The nanobody studied here covers a largely helical surface of a GPP34 family phosphoprotein from Rhodococcus rhodnii. Leucines, alanines and other uncharged residues make up most of this patch, which also includes an aspartate and an arginine. All structures and outcomes described here are predicted by computation, not measured in an experiment.

Target sequence: MAATPTLAEDLLLLLFDPRSGTIAGEGTLFYTLGGAILAELARSGKVTVEGRRVATADTTPPADPFLAEQWERIGARPRSVQTVIAEVGPRLRAPVLDRLVERGDIRLTAISRG

Starting nanobody: QVQLVESGGGSVQPGGSLRLSCVVSGYTSRILIMGWFRQVPGKGLEWVSGIFTEIDITYYADSVKGRFTISQDNAKNTVYLQMNSLKPEDTAMYYCAAPLLDEETGSARSYWGKGTQVTVSS

Modelled complex:
């Protein structure tokens, strides 16, 4: 069974232009990818989002190691969504692109310096 | 089959307003992420705005902040883009798009509408 892609991977692939190797909205990418991580964790019940605050809601980490790493960084103490995105999002570009390369959806040589 | 259909484009004078709609059909799961993009002929695709439905977060390109508002109506599987204080530089073909999984390949697949033209001129 093929692994289920994360929302962050799907979103980055949507933004990727294979002809130029560039990413649409590069300047706000941290917010885009950070939001995608939070949206996925919320849908799976791993975090709660209430009143623009987020905290981990389940003591069992997500099965996907990439999601588990981000879940750990969010923590159980409620913090603003904007703060969490600012902490999680800036580090997501490279690993999300790496996962797309591993899936065969993009080629490493097609990636433009961003 | 999944379809995204934009509507609400048209011609307006500078300072005017338009409201774009993107209706999603043929997809029974809830759309988690939706984006608006625009393109001027001969130029690259520009991201405009996005919405994360589960966490109720909206975000915008700097060029449209304060003038455009993205919103959703989950009951109608519809996402809107309210465009106020329009400028000639907002003239473009506007597209909505969403990433969805292709269950056959396990790969992400982008679904795009056909676009709706917005023209801002005096």
């Amino acid at each position: 069974m093929a692994a289920t892609p994360t929302l962050a991977e799907d979103l980055l692939l949507l933004l990727f232009d294979p002809r130029s190797g560039t990413i649409a909205g590069e300047g706000t990418l941290f917010y885009t990818l950070g939001g995608a991580i939070l949206a996925e964790l919320a849908r799976s019940g791993k975090v709660t989002v209430e009143g623009r605050r987020v905290a981990t809601a389940d003591t069992t980490p997500p099965a996907d190691p990439f999601l588990a790493e981000q879940w750990e960084r969010i923590g159980a103490r409620p913090r603003s969504v904007q703060t969490v995105i600012a902490e999680v999002g800036p580090r997501l570009r490279a690993p999300v692109l790496d996962r797309l390369v591993e899936r065969g959806d993009i080629r490493l040589t097609a990636i433009s310096r961003g | 089959q999944v379809q995204l259909v934009e509507s609400g484009g048209g011609s307006v004078q500078p300072g005017g307003s338009l409201r774009l709609s993107c209706v999603v059909s043929g997809y029974t799961s809830r759309i988690l992420i939706m984006g608006w993009f625009r393109q001027v002929p001969g130029k690259g695709l520009e991201w405009v705005s996005g919405i994360f439905t589960e966490i109720d977060i909206t975000y915008y390109a700097d060029s449209v902040k304060g003038r455009f508002t993205i919103s959703q109506d989950n009951a109608k599987n519809t996402v809107y883009l309210q465009m106020n204080s329009l400028k000639p530089e907002d003239t473009a073909m506007y597209y909505c798009a969403a990433p969805l999984l292709d269950e056959e390949t396990g790969s992400a697949r982008s679904y795009w509408g056909k676009g709706t033209q917005v023209t801002v001129s005096s």

Numbering runs sequentially along each chain rather than by an antibody scheme. At the start, the binder's CDR1 loop lies against target L7, L11 and R43. CDR2 spreads over the target's helical stretch from Y31 to R43, and CDR3 meets target D10, L11 and L14. The binder's framework adds F37, W47 and W112. Each trial edits the best design so far, called the reference, and is judged against it.

## Trial 1: F52H

Q: What happens when F52H puts histidine into CDR2?

A: Predicted affinity is lower. Binder F52 rests against target L11, T32, G35 and A36, whereas the histidine variant cannot be placed reliably on the target. Glycine and alanine leave room on a helix for a broad nonpolar ring, and a smaller, more polar ring probably fills that space less well.

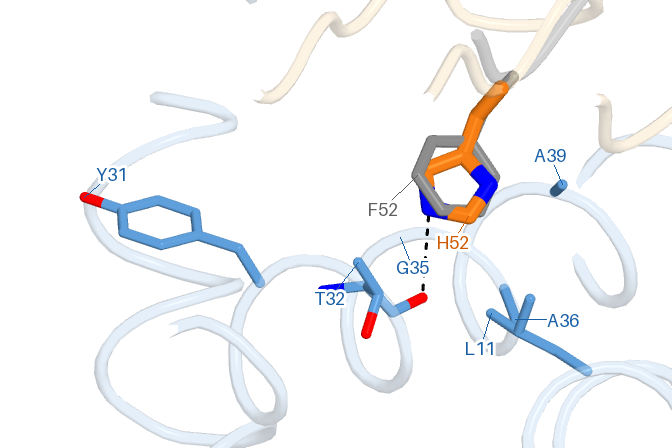
F52H beside target L11, T32, G35 and A36, with the old side chain gray, the new one orange and target residues blue. Each close-up shows one of several predicted models, with close polar atoms joined by dashes; some don't hold up in repeat predictions, and the text doesn't count them.

## Trial 2: L101W

Q: How does the design respond to the bulk of L101W in CDR3?

A: Predicted affinity is about the same, so the reference stays. Binder L101 only grazes target D10, while tryptophan lies against target T4 and P5. Added contact at this edge of the site brings no evident benefit.

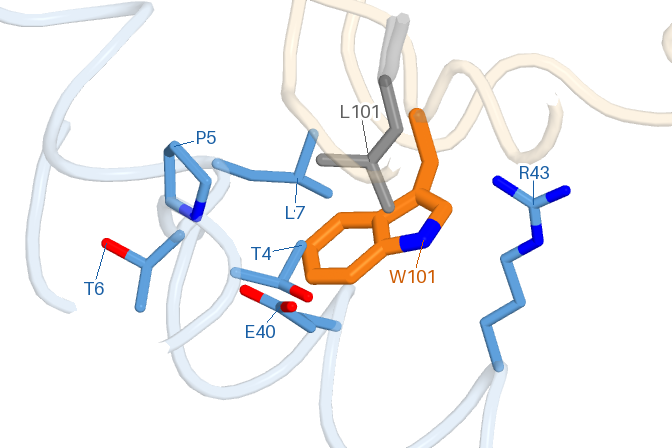
L101W near target T4, P5, T6 and L7, with the old binder laid onto the new pose.

## Trial 3: I57S

Q: What does I57S, a small polar residue in CDR2, do?

A: It makes a poorer predicted binder. Binder I57 touches target Y31 and V81, and with serine no dependable binding arrangement emerges. A short hydroxyl side chain is likely a weak substitute for hydrocarbon against an aromatic ring and a valine.

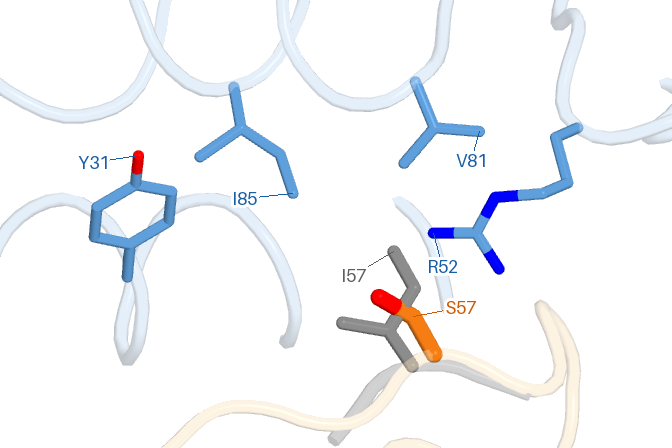
I57S with target Y31, V81 and I85.

## Trial 4: I55P

Q: And I55P, two residues earlier in the same loop?

A: Predicted affinity falls. Binder I55 nestles against target L38 and V49, but the proline variant's placement is uncertain. Proline both shortens the hydrophobic reach and restricts the backbone, and either could be responsible.

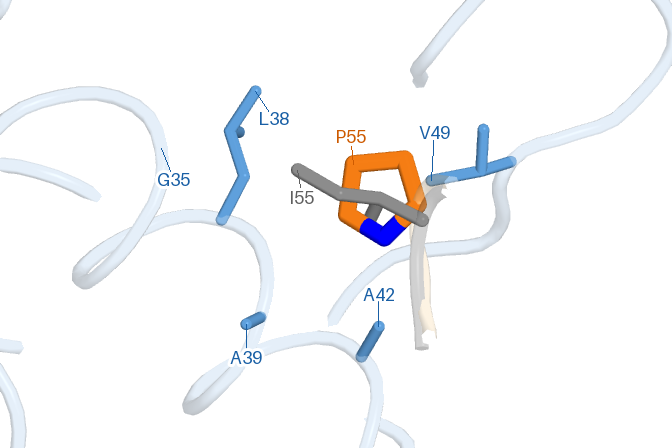
I55P among target L38, A39, A42 and V49.

## Trial 5: S110D

Q: How does S110D, a negative charge in CDR3, fare?

A: The result is a poorer predicted binder. Binder S110 sits against target L14, and the aspartate variant has no trustworthy pose. A carboxylate may be costly beside that leucine, especially with the acidic target D10 nearby.

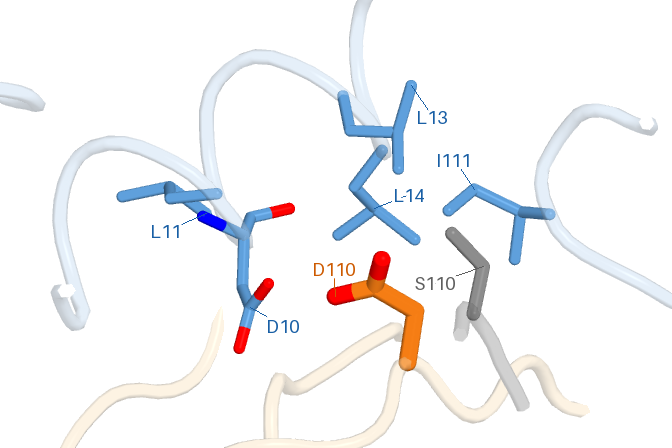
S110D beside target D10, L13 and L14.

## Trial 6: Y59E

Q: What follows when Y59E swaps a CDR2 ring for an acid?

A: Predicted affinity is lower. Binder Y59 leans on target Y31 and T32 and hydrogen bonds to the latter. With glutamate, the complex is too uncertain to read. Glutamate can accept hydrogen bonds, but presumably cannot replace the flat packing surface of the ring.

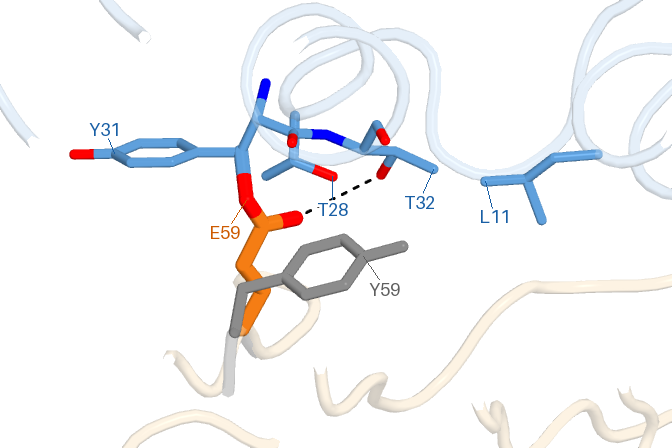
Y59E with target T28, Y31 and T32.

## Trial 7: A108M

Q: What comes of lengthening a CDR3 side chain with A108M?

A: Predicted affinity is essentially unchanged, and the starting design remains the reference. Methionine touches target D10 just as alanine does, while binder P99 loses contact with target L14. Extra nonpolar length seems to offer an aspartate little.

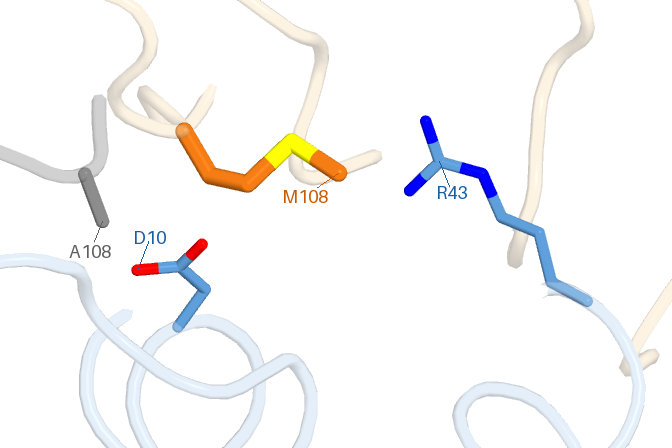
A108M with target D10 and R43, the old binder overlaid on the new pose.

## Trial 8: A108R

Q: What about A108R at the same position?

A: Predicted affinity is higher, and A108R enters the reference. Where alanine simply touches target D10, arginine forms a salt bridge with it and also reaches target P5. Since the long but neutral methionine makes no difference, complementary charge is the likely benefit. Elsewhere, binder W47 trades target T28 for L15, and binder F52 and I57 lose target T32 and V81, respectively.

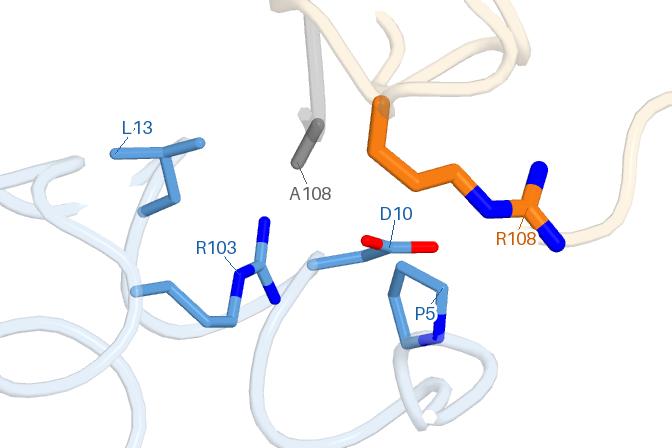
A108R near target P5, D10 and L13.

## Trial 9: Y59R

Q: How does arginine behave in CDR2, as Y59R?

A: This is a far poorer predicted binder. In the current reference, binder Y59 contacts target Y31 and T32 and hydrogen bonds to the backbone of Y31. The arginine variant finds no convincing position. A flexible, charged chain probably suits this spot badly, as neither partner offers an opposite charge.

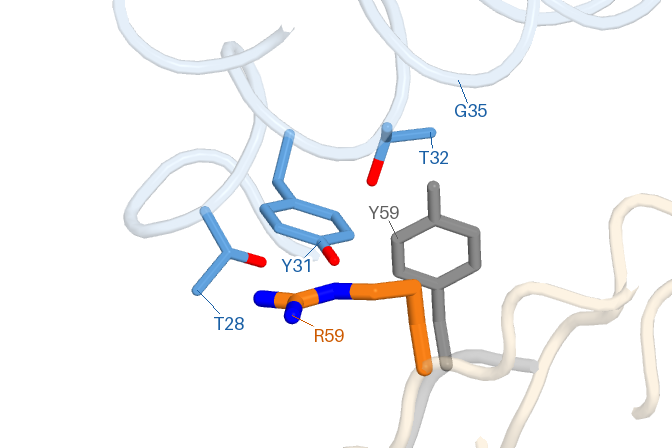
Y59R beside target T28, Y31 and T32.

## Trial 10: Y59E

Q: What does Y59E do now that the reference carries A108R?

A: Predicted affinity is again lower. The edit removes the tyrosine that lies along target Y31 and T32, and leaves the binding geometry unresolved. With both charges disfavored, the lost ring looks more important than the sign of the charge.

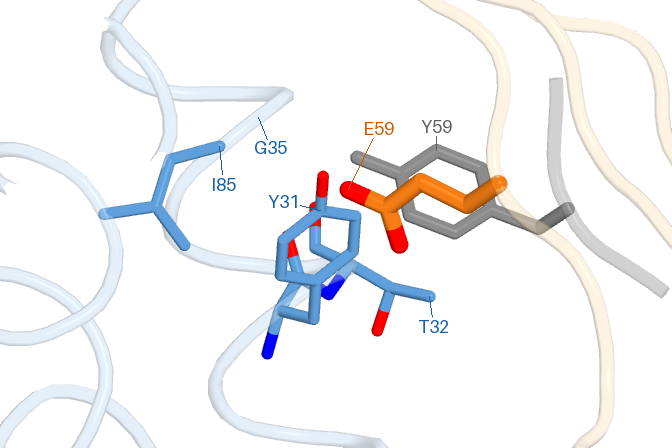
Y59E with target Y31, T32 and G35.

## Trial 11: I57L

Q: I57L moves a single methyl branch in CDR2, so what is the effect?

A: Predicted affinity is far higher, and the edit is carried forward. Binder I57 by now only brushes target Y31, whereas leucine settles against both Y31 and I85 of the target. Branching farther from the backbone may put hydrocarbon where this surface can use it.

Other contacts rearrange and could contribute. Binder I33, W47 and F52 gain target A36, L11 and T32, respectively, while binder F52 and I55 let go of target A39.

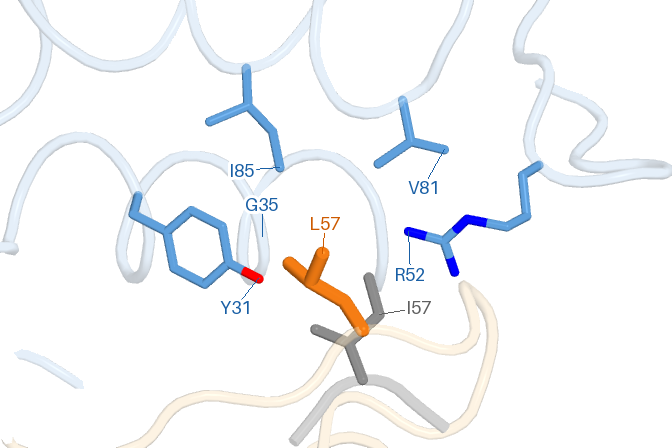
I57L among target Y31, V81 and I85.

## Trial 12: Y59N

Q: How does a neutral amide do in CDR2, with Y59N?

A: It gives a poorer predicted binder. Binder Y59 now spans target T28, Y31 and T32. Asparagine still touches target Y31 and hydrogen bonds to T32, but misses T28, and binder W47 loses target L11 and T32. A hydrogen bond apparently cannot make up for the ring's breadth.

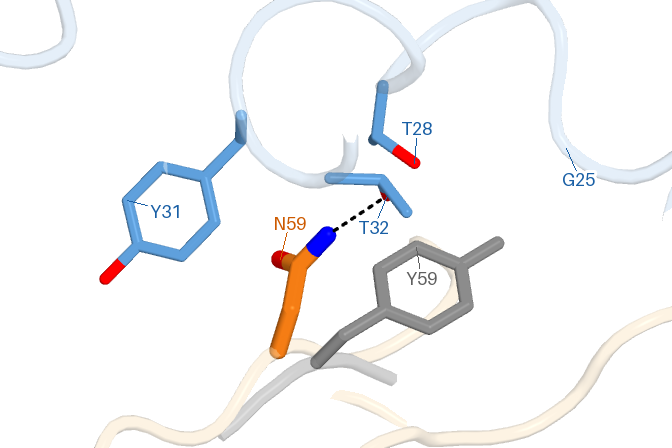
Y59N near target T28, Y31 and T32.

## Trial 13: F52I

Q: What if F52I replaces a CDR2 ring with a branched hydrocarbon?

A: Predicted affinity drops. Isoleucine keeps phenylalanine's contacts with target G35 and A36 but not those with L11 and T32. Taken with the histidine result, this suggests that the position needs both size and nonpolar character.

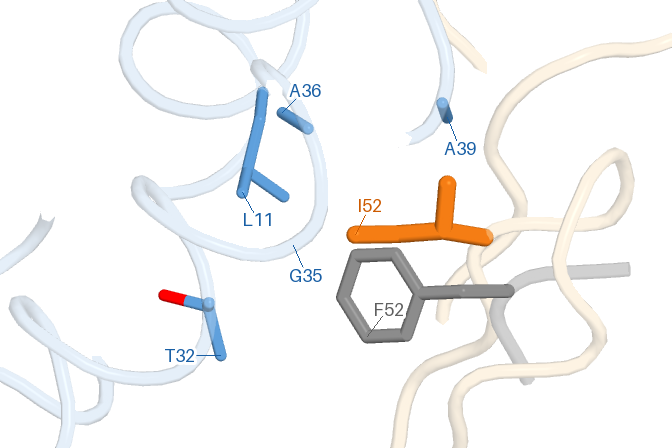
F52I with target L11, T32, G35 and A36.

## Trial 14: L32N

Q: Turning to CDR1, what does L32N bring?

A: The variant is a poorer predicted binder. Binder L32 lies against target L7 and R43. Asparagine keeps the first contact and exchanges the second for a hydrogen bond. That bond may not repay the cost of drawing an amide out of water beside a leucine.

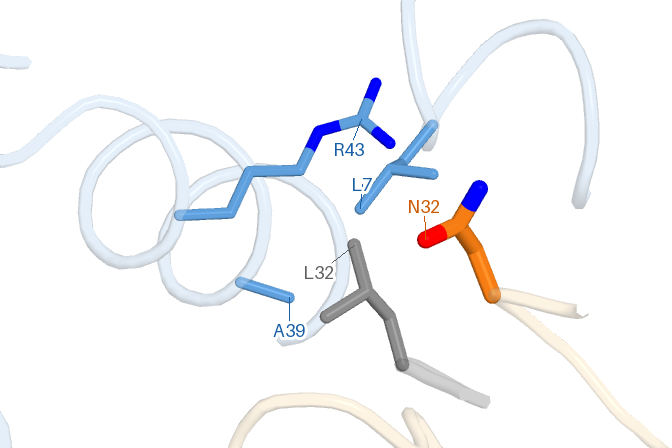
L32N beside target L7, A39 and R43.

## Trial 15: S110L

Q: Where does S110L, a hydrophobic edit in CDR3, lead?

A: Predicted affinity is far lower. Binder S110 only skims target D10 and L14 in this reference. Leucine presses against target L14, but binder I33, W47 and F52 lose the contacts they gained with I57L. Bulk here may disturb how the whole binder sits, although similar losses accompany milder outcomes, so the contacts do not explain the size of the drop.

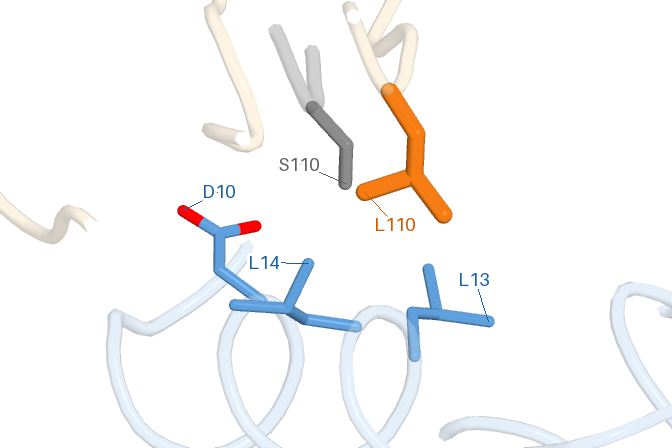
S110L with target D10, L13 and L14.

## Trial 16: S29Y

Q: What is the effect of S29Y in CDR1?

A: Predicted affinity stays about level, and the edit is not kept. Binder S29 hydrogen bonds to target R43, while tyrosine makes no consistent contact with the target. The bond appears dispensable, perhaps because water can take its place.

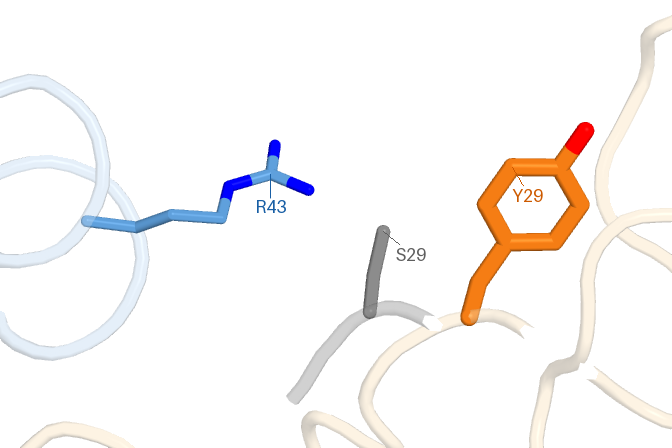
S29Y and target R43.

## Trial 17: P99R

Q: How does the design take P99R, a positive charge in CDR3?

A: It becomes a poorer predicted binder. Binder P99 rests on target D10, and arginine adds a salt bridge to it and a contact with target L13. However, the binder shifts, and its L32 comes away from target L7 and R43. Accommodating the long side chain probably costs more than the bridge returns.

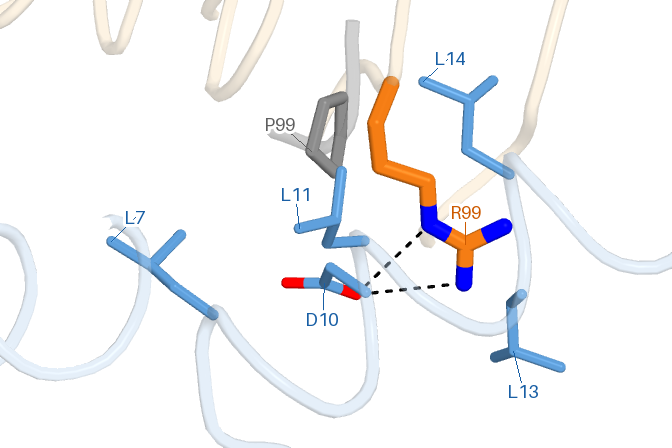
P99R near target L7, D10 and L13.

## Trial 18: P99V

Q: And what does P99V do at that position?

A: It yields a better predicted binder, which becomes the reference. Valine touches target D10 as proline does, so the direct contact does not explain the gain. Among other changes, binder F37 trades target L14 for A24, and binder F52 regains target A39. A compact residue without proline's backbone constraint may let the loop settle more comfortably.

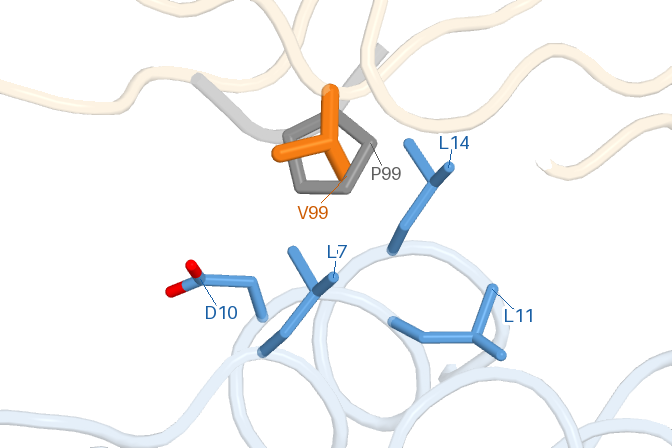
P99V with target L7, D10, L11 and L14.

## What this target wants

The best design overall carries A108R, I57L and P99V, and is a far better predicted binder than the start.

Final nanobody: QVQLVESGGGSVQPGGSLRLSCVVSGYTSRILIMGWFRQVPGKGLEWVSGIFTEIDLTYYADSVKGRFTISQDNAKNTVYLQMNSLKPEDTAMYYCAAVLLDEETGSRRSYWGKGTQVTVSS

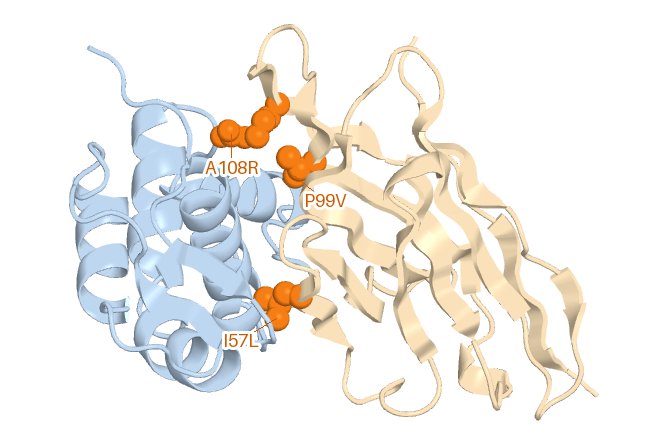
The whole final complex, with the target pale blue, the binder pale orange and the side chains changed by I57L, P99V and A108R as orange spheres.

The predictions favor a broad, closely fitted nonpolar face centered on CDR2. Aromatic rings are preferred at binder 52, over target L11, G35 and A36, and at binder 59, along target T28, Y31 and T32. Isoleucine suits binder 55, against target L38 and V49, while leucine suits binder 57, against target Y31, and binder 32, beside target R43. Binder I33, F37, W47 and W112 cover the target's leucines, and binder E54 pairs with target R43, though no trial tests these positions.

In CDR3, the predictions favor arginine at 108 to pair with target D10, a compact valine at 99 and a small, neutral serine at 110. They disfavor polar or charged replacements for the binder's packing residues, proline at 55, arginine at 99, and bulk or negative charge at 110. On this surface, a new contact seems to raise predicted affinity only when the rest of the binder still fits around it.